# Designing a nanobody against an anti-sigma factor antagonist

The target is an anti-sigma factor antagonist from candidate phyla bacteria: MKIETRVDETHRTVTCSLDGELDVHQVKGLKSTISETIHPGDWTYIIDLAKVGYLDSSGLGMLVYLRKEITRQGGRLQLLNVTESIRNVFSLTKLDEFFGLK

The starting nanobody, numbered sequentially along its chain, is: EVQLVESGGGLVQAGGSLRLSCVASGIIESDDFLAWYRQPPGNERDWVATIYTDKKNYADSVKGRFTVSRDNAKNTLYLQMNSLEPEDTATYYCWDYDNQIWGQGTLVTVSS

The predicted pose of the binder on its target:
């Protein structure tokens, strides 16, 4: 699992690009790393899923936690480049509306 | 550390009802994202129902027959299962999205 983090202070945006699988083995470290980027205020956090080939209930749990924490701090979470297979996981659990997906 | 324990499973005839309980060792808050999943014999674990604040969602296969609820004072998540069918036979697990923790499961067997 690789994570690449970019911070744009001018636009108050943090982009986390994930490469690998979001499963029980990866989520603890990723949750910690991404949580450290959360600032108070109206920041936008983008999780780029273009290179994520697998997501299970643990991965969903990480995303739920992050969205709730970002919202509590005044920001917003956006998921980018959700592949068809990953979108099906959101649809099957009816979390697509929670994350603003279609 | 939160631990989840399911109970209430058993053998029931088709058309019958069961209520499952999931007791948490930690505090359940009103904004905790909690769910029930089930694993039919020889199959993968499938989503059944989710509760988040006052919002409830159900898999299409159980909608109208199952009701998820919680009692935050007792740190307990419930699943009321009515009009049970043999296809509902599975090990049922509670899941806490916030803490990413599964319970150990409770077996429900629905006989025809």

Every structure and binding effect here is computed, not measured.

## 1. D31F

Problem: Where does D31F stand against the starting design in predicted binding?

Solution: About level, so the start remains the incumbent. In CDR1, D31 meets target K68 through packing, a salt bridge and a backbone hydrogen bond. Phenylalanine makes no lasting contact, and binder Y52 also leaves K68. However, the binder's D32 takes over the salt bridge, which may cushion the loss.

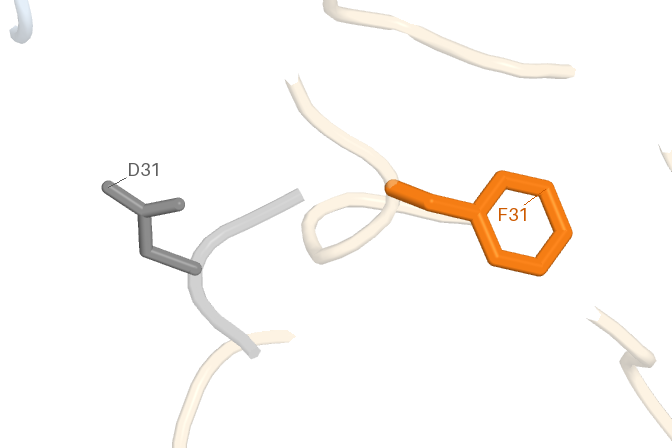
D31F with the old binder overlaid on the new pose, in the close-up colours of gray for the old side chain, orange for the new and blue for target residues, none near enough to draw here. These views use one predicted model apiece and draw its polar contacts as dashes; only those that persist from model to model count as bonds in the text.

## 2. F33L

Problem: Is F33L expected to improve, impair or maintain binding?

Solution: It likely improves binding and becomes the incumbent. This CDR1 position sits against target V64, L95 and F98, and leucine keeps the first two. Binder D31 loses its backbone hydrogen bond to target K68, and Y52 its packing there, but binder E29 and D32 gain salt bridges to K68, with E29 also reaching target R72. The smaller hydrophobic side chain may let the loop settle better.

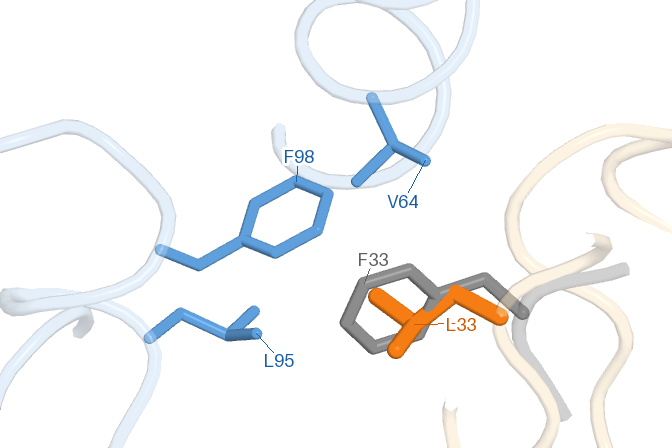
F33L beside target V64, L95 and F98.

## 3. D31E

Problem: What happens to binding when the nanobody carries D31E?

Solution: It probably deteriorates, so aspartate stays. Glutamate keeps the charge but loses the salt bridge to target K68, suggesting that side-chain length matters in this arrangement of CDR1.

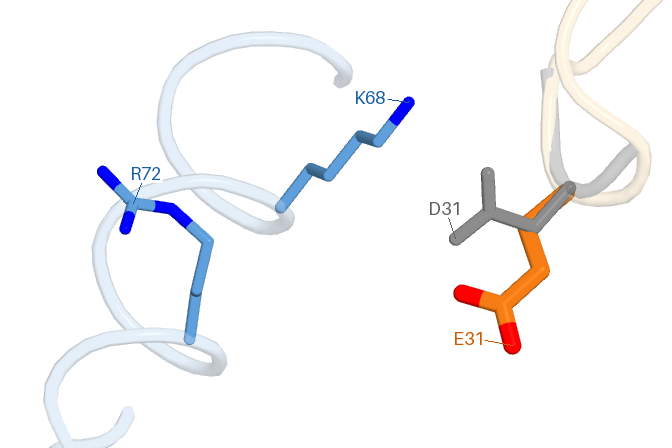
D31E with target K68 and R72.

## 4. Q100L

Problem: True or false: Q100L changes predicted binding very little.

Solution: False; it worsens, and the variant is dropped. In CDR3, Q100 rests against target G61, and leucine adds target V27 and S58. Binder D31 regains its backbone hydrogen bond to target K68, but binder E29 loses both salt bridges. Extra hydrophobic contact does not appear to pay here.

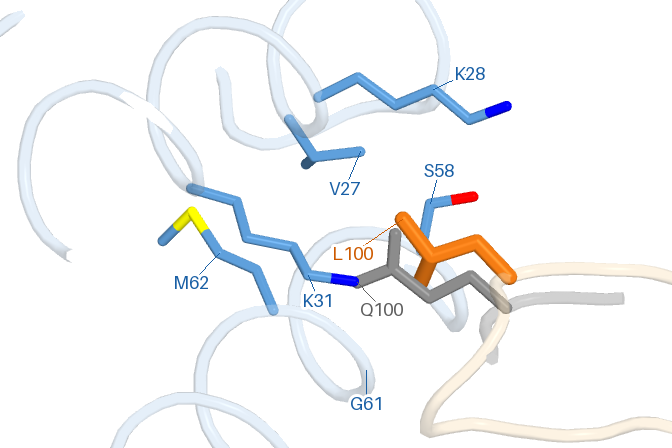
Q100L near target V27, S58 and G61.

## 5. Q100Y

Problem: What is the call on Q100Y: keep, cut or indifferent?

Solution: Cut; predicted binding falls sharply. Tyrosine extends the contact from target G61 to K31, S58 and M62. Binder D31 gains contacts with target K68, but E29's salt bridges vanish and binder Y97 comes off target V64. The large ring may disturb the fit around it.

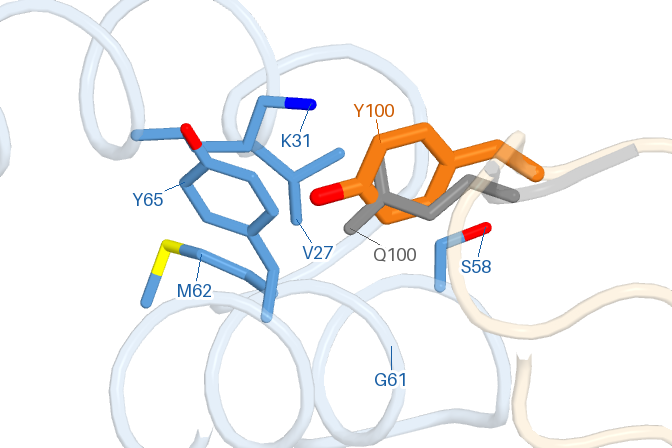
Q100Y among target K31, S58, G61 and M62.

## 6. Q100H

Problem: Is Q100H predicted to be a help, a hindrance or neither?

Solution: A hindrance, so glutamine stays. Histidine lies against target K31, S58 and G61 and hydrogen bonds to the target backbone at S58 and M62. CDR1 again trades E29's salt bridges for D31 contacts, and binder W102 leaves target S57. Polarity alone seems insufficient, so glutamine's slim, flexible shape may matter too.

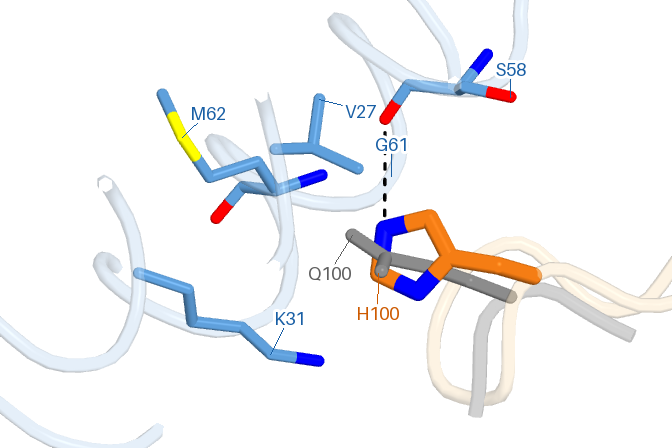
Q100H with target K31, S58, G61 and M62.

## 7. Y97F

Problem: Where does the model place Y97F relative to the incumbent?

Solution: Behind it, and tyrosine is retained. Both rings cover target L60, G61, V64 and L95 from CDR3. The only contact lost is between binder W102 and target S57, so the cost of removing the hydroxyl is largely unexplained.

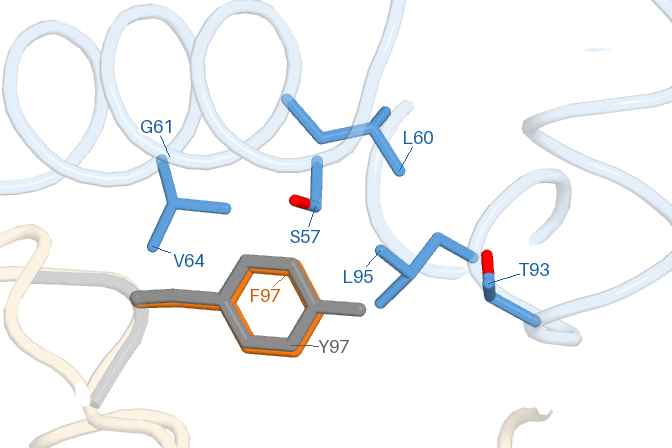
Y97F against target L60, G61, V64 and L95.

## 8. D98A

Problem: Should we expect D98A to improve, impair or maintain binding?

Solution: It likely improves binding and joins F33L in the incumbent. This CDR3 position swaps a salt bridge with target K68 for packing against target Y65. Binder L33 now reaches target F98, and binder Y52 hydrogen bonds to target R67. Binder E29 and D31 also lose their bridges to K68, and W95 leaves target S58. A small nonpolar residue may allow a closer fit that outweighs the lost charge pairs.

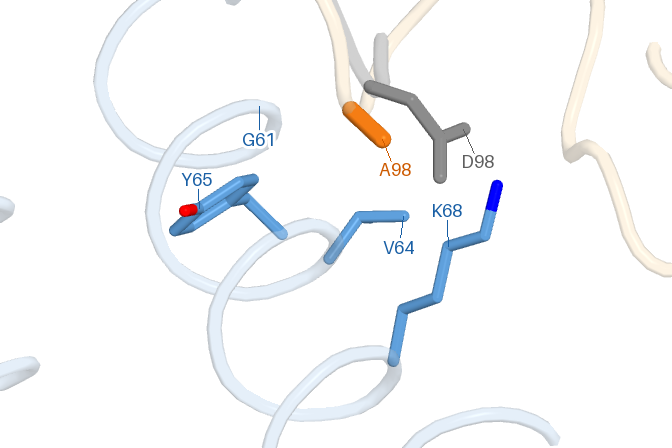
D98A near target Y65 and K68.

## 9. T50H

Problem: How does binding respond to T50H?

Solution: It probably improves, and this substitution is carried forward too. In CDR2, threonine only grazes target T93. Histidine hydrogen bonds to that residue's backbone and nestles against target K94 and L95. Its polar ring seems to supply both the reach and the bonding group this spot can use.

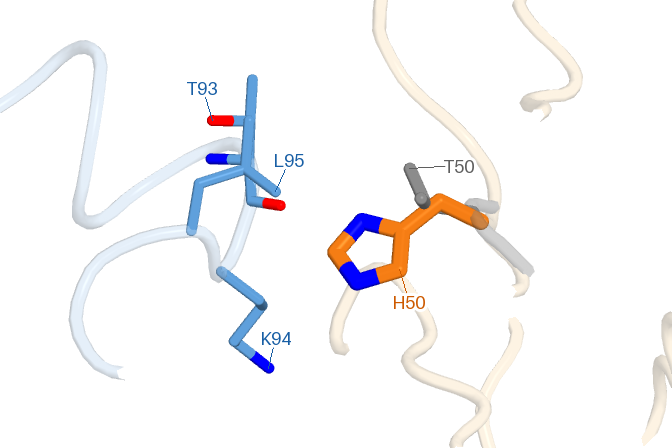
T50H beside target T93, K94 and L95.

## 10. Y97F

Problem: True or false: on the current incumbent, Y97F barely alters predicted binding.

Solution: False; it deteriorates again, and Y97 stays. Phenylalanine keeps target L60, V64 and L95 but loses G61. Binder H50 trades packing on target K94 for a hydrogen bond to its backbone, and binder E29 and D31 pair with target R72. Two setbacks suggest that the hydroxyl matters, though its role is unclear.

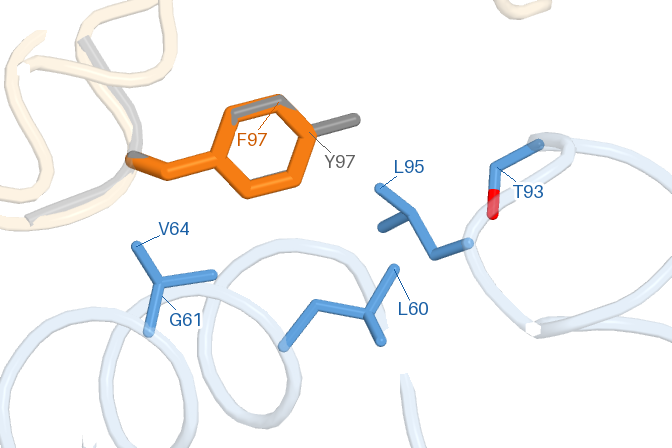
Y97F with target L60, G61, V64 and L95.

## 11. Y52R

Problem: Keep, cut or indifferent on Y52R?

Solution: Cut; modelled binding is far worse. In CDR2, Y52 hydrogen bonds to target R67 and leans on target F98. Arginine keeps the F98 contact but puts a positive charge beside R67, while binder K63 ends up near target K94. Repulsion between like charges is the likely culprit.

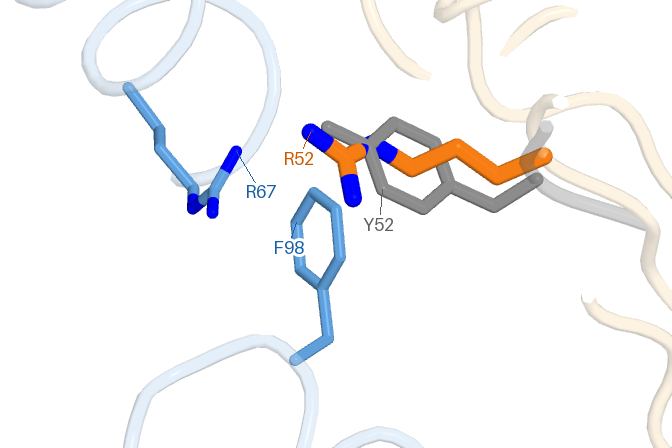
Y52R next to target R67 and F98.

## 12. A98H

Problem: What is the computed verdict on A98H: help, hindrance or neither?

Solution: A hindrance, so alanine stays. Histidine keeps target Y65 and adds K68, and CDR1 gains contacts with target K68 and R72. Yet binder H50 no longer rests on target K94. With alanine beating both aspartate and histidine, this position seems to prefer something small and nonpolar.

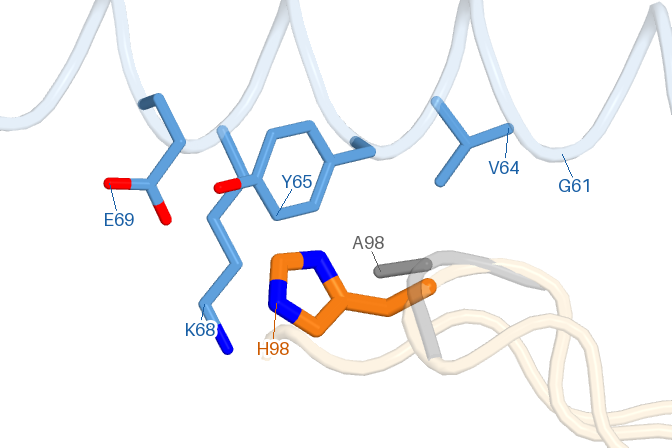
A98H near target Y65 and K68.

## 13. Q100Y

Problem: Where does Q100Y stand in predicted binding against the present incumbent?

Solution: Behind, so it is set aside. By now Q100 hydrogen bonds to target K31 and the backbone of target S58, besides touching G61. Tyrosine spreads over target V27, K31, G61 and M62 but makes neither bond, and the broader contact apparently cannot compensate.

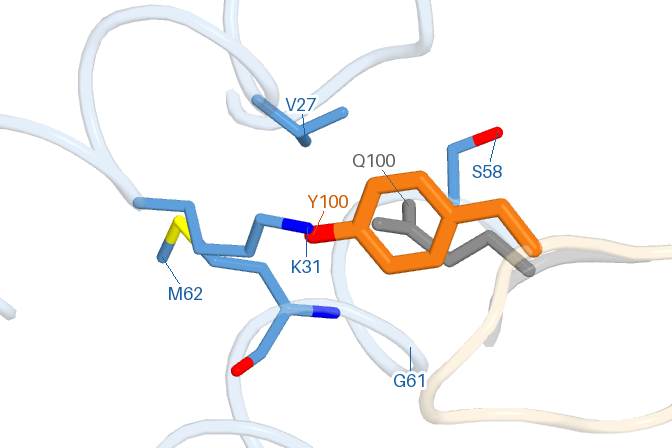
Q100Y among target V27, K31, G61 and M62.

## 14. W95I

Problem: Does the model expect W95I to improve, impair or maintain binding?

Solution: It likely impairs binding, and tryptophan remains. W95 in CDR3 lies against target S57, whereas isoleucine holds no stable contact. Despite new hydrogen bonds to the target backbone, binder H50 loses its packing on target K94, Y97 leaves target G61 and Q100 releases target K31. The large ring may help position these residues.

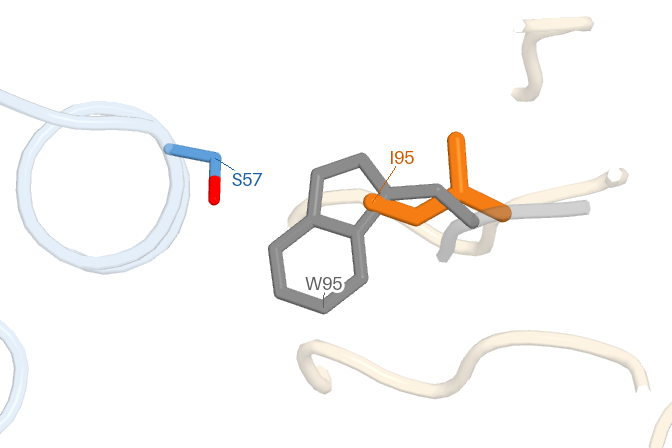
W95I with target S57.

## 15. H50M

Problem: What does H50M do to binding?

Solution: It probably deteriorates a great deal, so histidine stays. Methionine merely brushes target L95, giving up the hydrogen bond to target T93 and the packing on K94. Binder Y58 also loses its backbone hydrogen bond to K94. Length without a good hydrogen bond donor seems a poor match for this site.

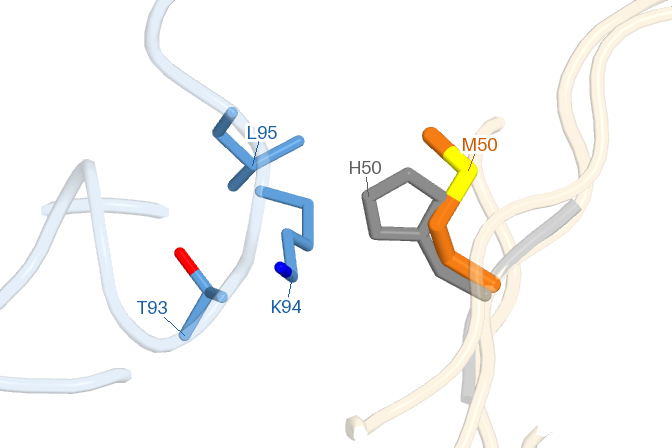
H50M near target T93, K94 and L95.

## 16. D31E

Problem: True or false: D31E now changes predicted binding very little.

Solution: True, and the incumbent stands. D31 now only skims target K68, and glutamate makes no persistent contact. The same substitution plausibly cost more earlier because there was a salt bridge to lose.

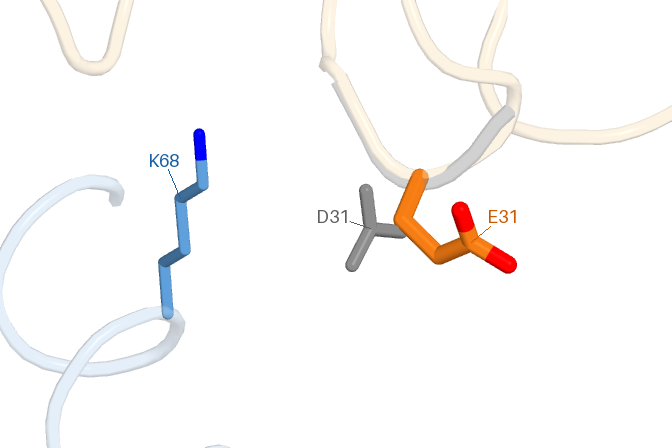
D31E with target K68.

## 17. Y52F

Problem: And the call on Y52F: keep, cut or indifferent?

Solution: Indifferent; predicted binding is about flat, so tyrosine stays. Phenylalanine keeps target F98 but loses the hydrogen bond to R67, while binder E29 and D31 gain salt bridges to target R72. The bond is either dispensable or offset by those gains.

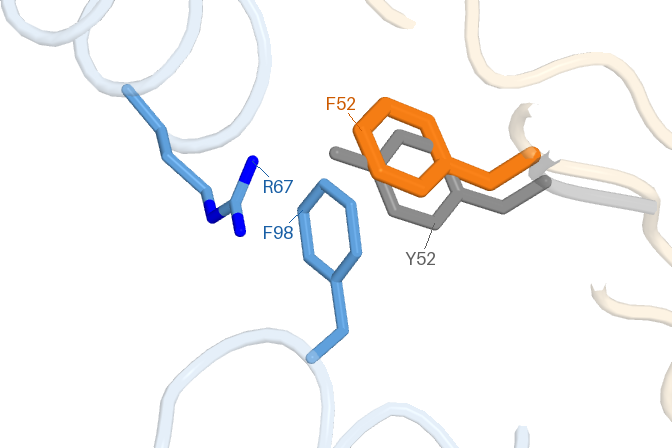
Y52F beside target R67 and F98.

## 18. Y58K

Problem: Is Y58K expected to help binding, hinder it or do neither?

Solution: Neither, really, and the incumbent is unchanged. This CDR2 residue hydrogen bonds to target K94 through its own backbone, which lysine does too, probably explaining the tolerance. Binder Q100 loses both hydrogen bonds without an evident penalty, so those bonds alone may not explain glutamine's advantage.

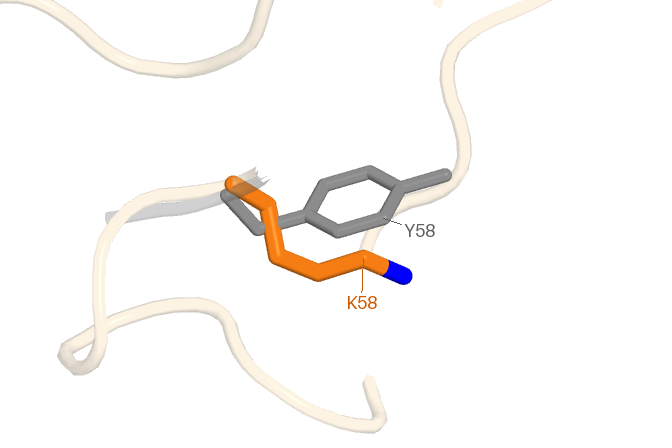
Y58K, with no target residue near enough to draw.

## What this target wants

The best design is F33L/T50H/D98A, with a confidently modelled interface and predicted binding far better than the start.

Its sequence is: EVQLVESGGGLVQAGGSLRLSCVASGIIESDDLLAWYRQPPGNERDWVAHIYTDKKNYADSVKGRFTVSRDNAKNTLYLQMNSLEPEDTATYYCWDYANQIWGQGTLVTVSS

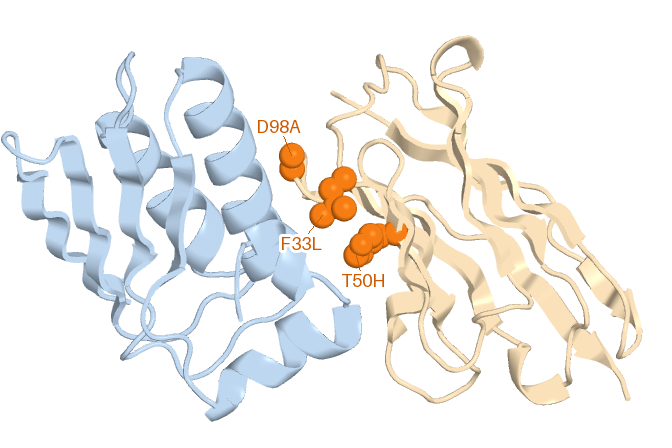
The final complex, with the target in pale blue, the binder in pale orange and the substituted side chains as orange spheres.

The predictions favor covering the hydrophobic patch of target L60, V64, L95 and F98 with leucine at binder position 33, tyrosine at 97 and an uncharged aromatic ring at 52. Beside it, target Y65 is best met by a small alanine at binder 98.

Around target T93 and K94, they favor histidine at binder 50, which both packs and hydrogen bonds to the backbone. Binder W47, N57 and the backbone of Y58 also hold this stretch. Near target S57 to G61, tryptophan at binder 95 and glutamine at 100 beat every replacement tried.

Binder D32, K55 and D60 form salt bridges with target K68, E97 and K94, respectively, though none of the three was varied. Binder positions 31 and 58 look comparatively tolerant in the final design.

The predictions argue against positive charge facing target R67, methionine at binder 50, removing the hydroxyl at 97, and leucine or rings at 100. Extra contacts alone are a poor guide, since several variants touch more of the target yet are predicted to bind less well.